# Fitting a minibinder to a Sphingopyxis endonuclease

The binder covers a surface of the Sphingopyxis witflariensis endonuclease formed by an exposed strand, neighboring helices and the chain's tail, where hydrophobic side chains lie among acidic ones. All structures and binding effects here are computed, not measured.

Target: MREERQPAVYMMSNRKDGVLYVGVTSDLIARAWQHRQKQHGFSARYRCDKLVWFELHGDMHSAITREKQIKAGSRAKKVALIEVENPEWRDLYPELTGG

Starting binder, 94 residues: QPPREIITVTVDGREREFPVPRGGMLALFQLLVSMTADEARAFMKLLAARHRNIRFSERGNRAVLIITRRGLRFRVTVEEDPATGRVTRTSRPV

Every swap is in the binder. Each mutant is made from and compared with the parent, the best design so far, which stays unless replaced.

## Both flanks of the target's strand

Problem: Binder Arg70 forms a salt bridge with target Glu95, and binder Pro93 rests on target Phe54. Does Arg70Asn/Pro93Phe lower predicted binding?

Solution: No, it stays about level. Asn70 hydrogen-bonds to Glu95, and Phe93 reaches target Phe54, Glu85 and Leu92. Extra packing may offset lost charge pairing.

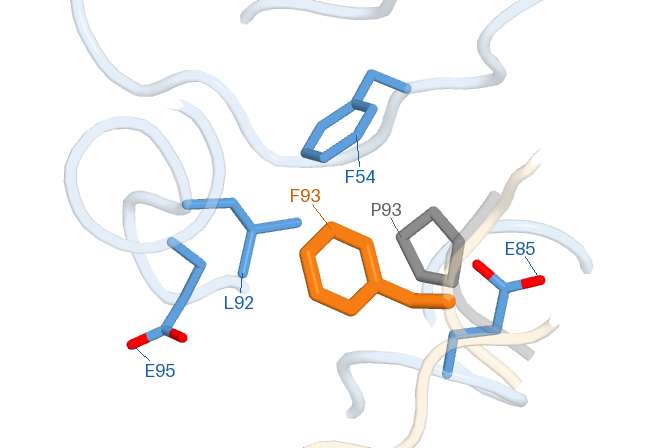
Pro93Phe near target Phe54, Glu85 and Leu92, with the old side chain gray, the new orange and target residues blue. These views use one predicted model apiece and draw its polar contacts as dashes; only those that persist from model to model count as bonds in the text.

Problem: Binder Phe29 lies against target Gln6, Leu56, His57 and Gly58; binder Gln30 grazes target Glu4 and Gln6. Is Phe29Leu/Gln30Met predicted to bind more tightly or loosely?

Solution: Far more loosely, with no reliable placement. Leucine may cover this patch less well than a flat ring, though either swap could be responsible.

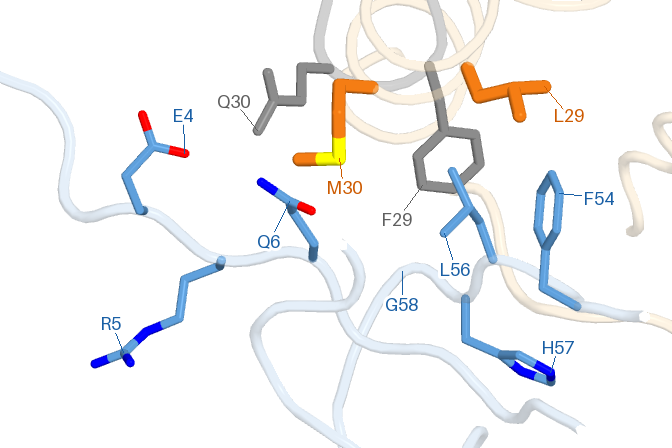
Phe29Leu/Gln30Met near target Gln6, Leu56 and His57.

Problem: Binder Val94 sits against target Glu85. Does Val94Ile improve predicted recognition?

Solution: No, it is essentially unaffected. Ile94 only brushes target Val84 and Glu85, so its extra carbon apparently finds little to fill.

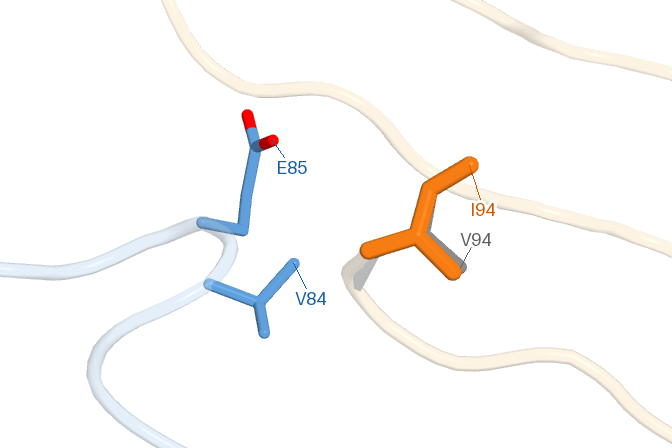
Val94Ile beside target Val84 and Glu85.

Problem: Binder Phe74 contacts target Phe54 and Glu95. Does Phe74Leu reduce predicted binding?

Solution: No, it holds about steady. Leu74 still meets Phe54, though some backbone hydrogen bonds elsewhere disappear. The ring seems dispensable.

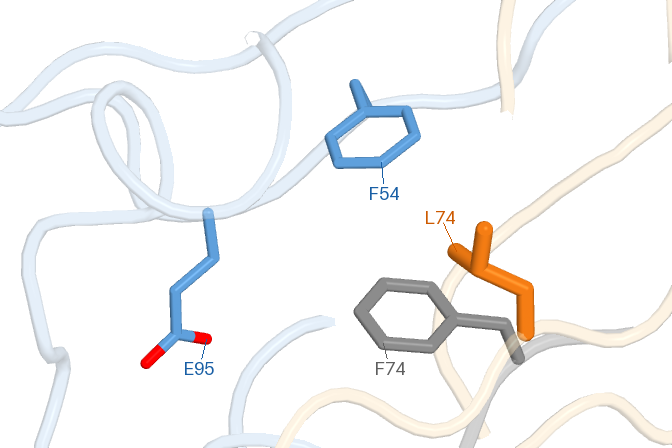
Phe74Leu with target Phe54 and Glu95.

## The binder's first helix and the preceding loop

Problem: Binder Gly23 and Gly24 skim the target's tail around Thr97 and Gly98. Does Gly23His/Gly24Leu tighten or loosen modelled binding?

Solution: It loosens it, and the binder's position becomes uncertain. Added side chains could crowd the tail or restrict a turn that needs glycine's flexibility.

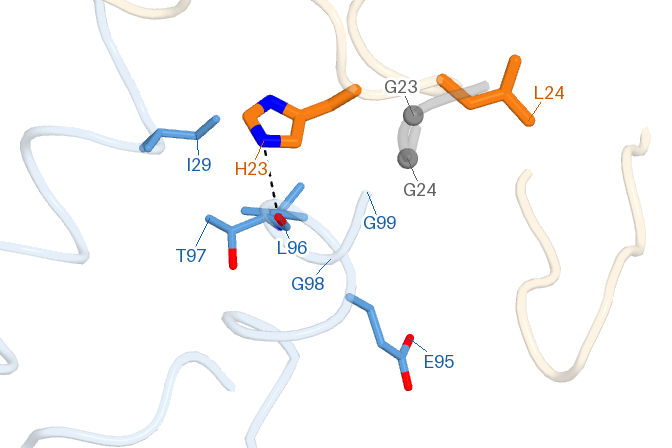
Gly23His/Gly24Leu near target Leu96, Thr97 and Gly98.

Problem: Binder Gly23 lightly touches target Thr97 and Gly98. Does Gly23Gln alone give better predicted recognition?

Solution: No, about the same. Gln23 makes no lasting target contact. This position tolerates a side chain, casting suspicion on Leu24 in the previous mutant.

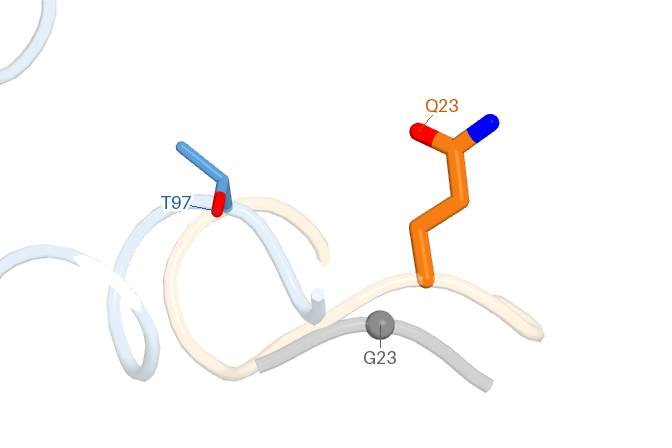
Gly23Gln near target Thr97.

Problem: Binder Leu26 nestles against target Gln6, Ile29 and Leu96, while binder Phe29 covers target Leu56 to Gly58. Does predicted binding drop with Leu26Ile/Phe29Ile?

Solution: Yes, it drops, and no dependable arrangement emerges. Isoleucine branches close to the backbone, which may suit this helix poorly at either position.

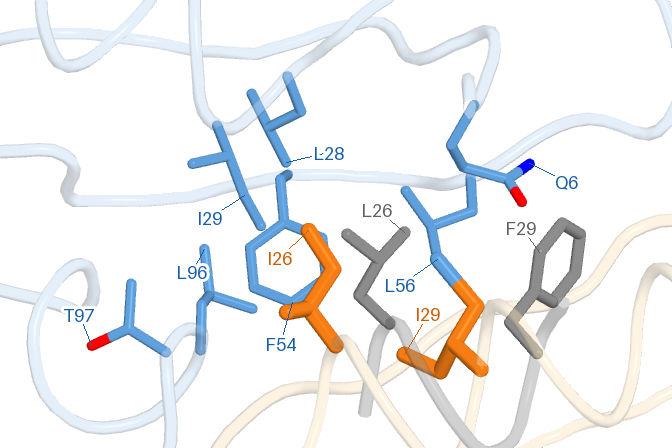
Leu26Ile/Phe29Ile near target Gln6, Ile29, Leu56 and Leu96.

Problem: Besides that packing, binder Leu26 shares a backbone hydrogen bond with target Leu96. Is Leu26Ala expected to bind more tightly or loosely?

Solution: Far more tightly, and it becomes the parent. Ala26 keeps the bond and still touches target Ile29 and Leu96. Farther away, binder Pro93 shifts from target Phe54 to Trp53 and Glu85. A small, helix-favoring residue probably lets the whole binder settle better.

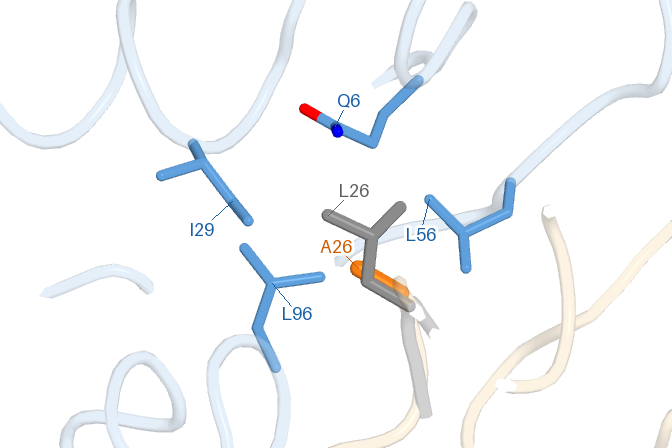
Leu26Ala among target Gln6, Ile29 and Leu96.

Problem: Binder Gly24 grazes target Glu95 to Gly98, and binder Phe29 covers target Leu56 to Gly58. Does Gly24Leu/Phe29Met improve predicted recognition?

Solution: No, it worsens greatly, leaving no trustworthy placement. Crowding at the tail, loss of the rigid ring, or both could explain it.

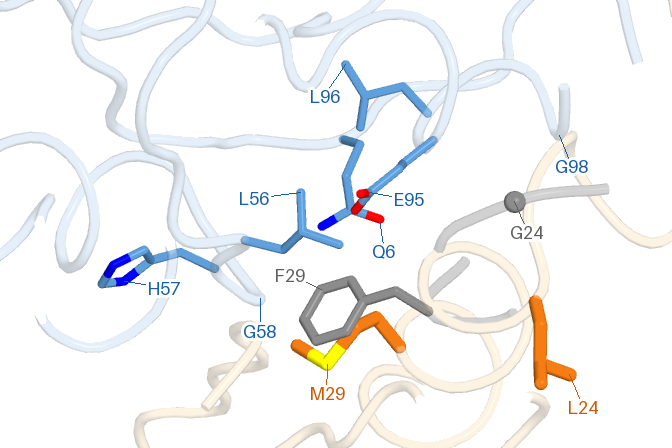
Gly24Leu/Phe29Met near target Leu56, His57 and Leu96.

## The binder's strands

Problem: Binder Phe74 meets target Phe54 and Glu95; binder Arg89 pairs its backbone with target Gly58. Does Phe74Gln/Arg89Tyr weaken predicted binding?

Solution: No, it strengthens it, and both swaps carry forward. Gln74 hardly reaches Phe54, Tyr89 keeps the backbone bond, and binder Gln30 gains a hydrogen bond to target Arg5's backbone. These contacts do not clearly explain the gain.

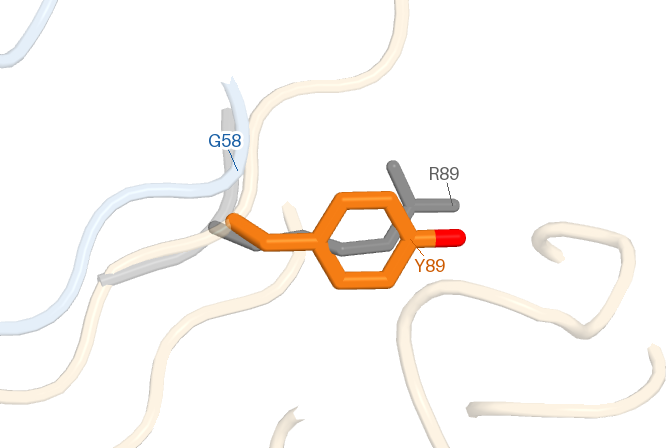
Arg89Tyr beside target Gly58.

Problem: Binder Thr90 leans on target His57; binder Ser91 touches target Leu56 and bonds to its backbone. Is Thr90Val/Ser91Leu tighter or looser in prediction?

Solution: Tighter, making it the new parent. Both residues keep those contacts, and Leu91 adds target Phe54. Binder Arg70 regains its salt bridge to target Glu95, while Gln30's new bond disappears. Valine favors strands and leucine buries hydrophobic surface, so either may help.

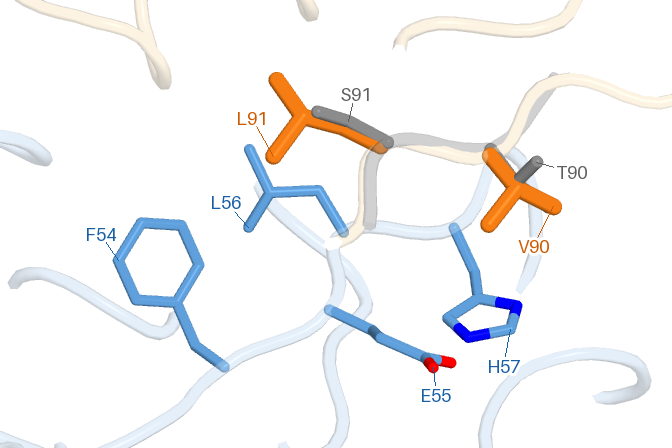
Thr90Val/Ser91Leu along target Phe54, Leu56 and His57.

Problem: Binder Gly71 brushes target Glu85, and binder Tyr89 bonds to target Gly58's backbone. Does Gly71Lys/Tyr89Ser enhance modelled recognition?

Solution: No, it worsens sharply. Both contacts persist, but binder Arg70 loses its hydrogen bond to target Arg90, and binder Arg73 stops packing against Glu85. Lysine may distort the loop, or serine may support the strand less well.

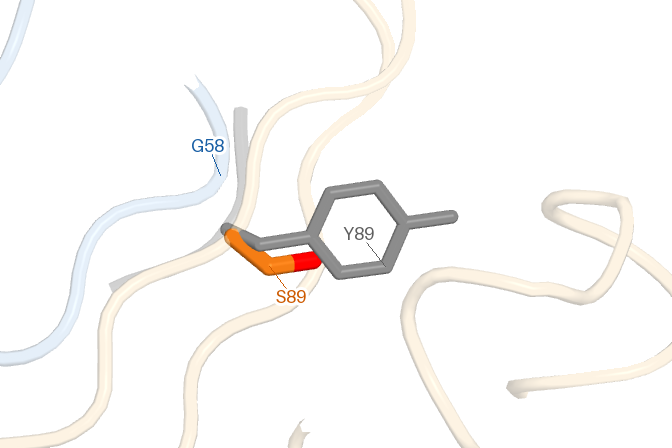
Tyr89Ser beside target Gly58.

Problem: Binder Leu72 lies against target Glu85 and Glu95. Does predicted binding fall with Leu72Val?

Solution: Yes, it falls. Val72 only skims target Glu85 and Arg90, and binder Arg70 loses its links to target Arg90 and Glu95. Valine seems too short to span the glutamates' carbon stems.

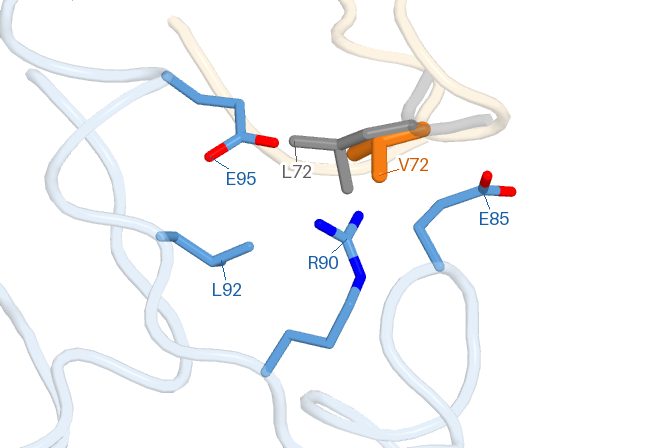
Leu72Val near target Glu85, Arg90 and Glu95.

## The first helix and its partners

Problem: Binder Ala26 now touches target Gln6, Ile29 and Leu96; binder Gln30 grazes target Arg5 and Gln6. Is Ala26Leu/Gln30Arg predicted to hold more tightly or loosely?

Solution: Much more loosely. Arg30 adds no firm contact, Leu26 loses Leu96, and binder Gly24 and Met25 lose their backbone bonds to the tail. Leucine plausibly wedges the helix away, consistent with alanine's earlier gain, though Arg30 may contribute.

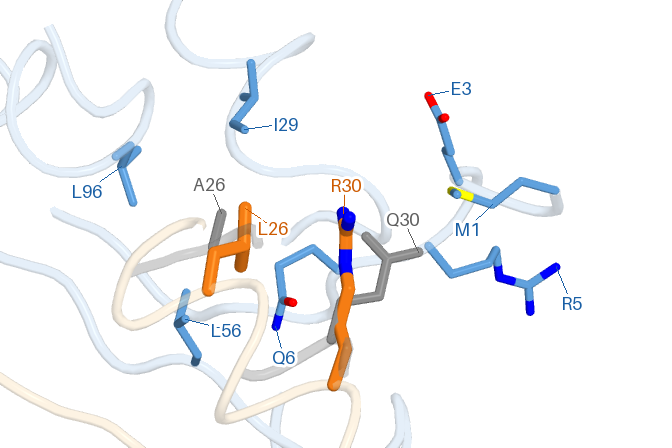
Ala26Leu/Gln30Arg near target Arg5, Gln6, Ile29 and Leu96.

Problem: Binder Phe29 covers target Leu56 to Gly58, and binder Arg92 forms a salt bridge with target Glu55 near target Arg66. Does Phe29His/Arg92Tyr improve predicted recognition?

Solution: No, it is far poorer. His29 hydrogen-bonds to target His57's backbone but loses Gly58, and Tyr92 hydrogen-bonds to Glu55. These bonds apparently cannot replace a hydrophobic ring, a charge pair, or both.

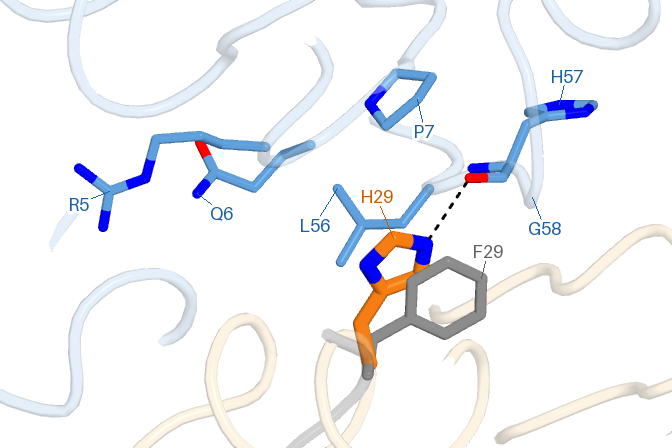
Phe29His near target Leu56, His57 and Gly58.

Problem: Binder Phe29 rests on that same patch, while binder Arg73 grips target Glu85 through packing, a salt bridge and a backbone hydrogen bond. Does Phe29Tyr/Arg73Gln lower predicted binding?

Solution: Yes, steeply, and the complex cannot be modelled reliably. Tyrosine's hydroxyl may lack room, and glutamine removes a complementary charge.

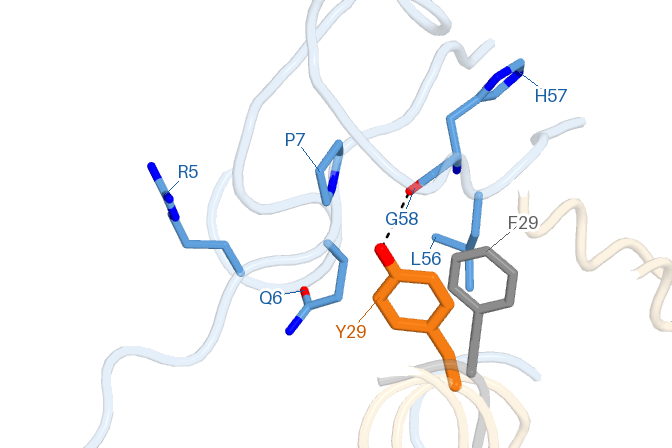
Phe29Tyr near target Leu56, His57 and Gly58.

## What this target wants

The best design combines Leu26Ala, Phe74Gln, Arg89Tyr, Thr90Val and Ser91Leu. It is predicted to bind far better than the start, with a confidently modelled interface.

Final binder: QPPREIITVTVDGREREFPVPRGGMAALFQLLVSMTADEARAFMKLLAARHRNIRFSERGNRAVLIITRRGLRQRVTVEEDPATGRVTYVLRPV

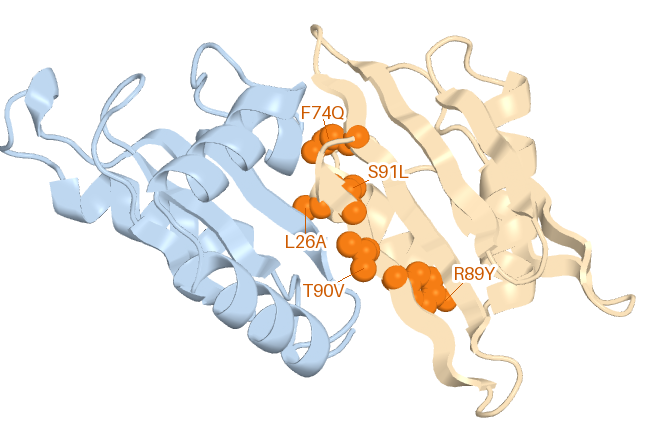
The final complex, with the target pale blue, the binder pale orange and side chains changed from the start as orange spheres.

The predictions favor two backbone anchors: binder residues 24 to 26 against target Glu95 to Thr97, and binder Tyr89 and Leu91 against target Gly58 and Leu56. Around these, they favor small alanine at binder position 26, leucine's reach at 72, and the hydrophobic Val90 and Leu91 pair. Binder arginines 70, 73, 86 and 92 complement target Glu95, Glu85, Asp59 and Glu55, respectively, though no mutant isolates their value.

Binder Phe29 and Gly24 look worth keeping: every mutant replacing either fares worse in prediction, although each carries a second swap. Binder positions 23, 74 and 94 appear more forgiving. Above all, the predictions argue against bulk where the first helix meets the target's tail, and against shortening binder Leu72.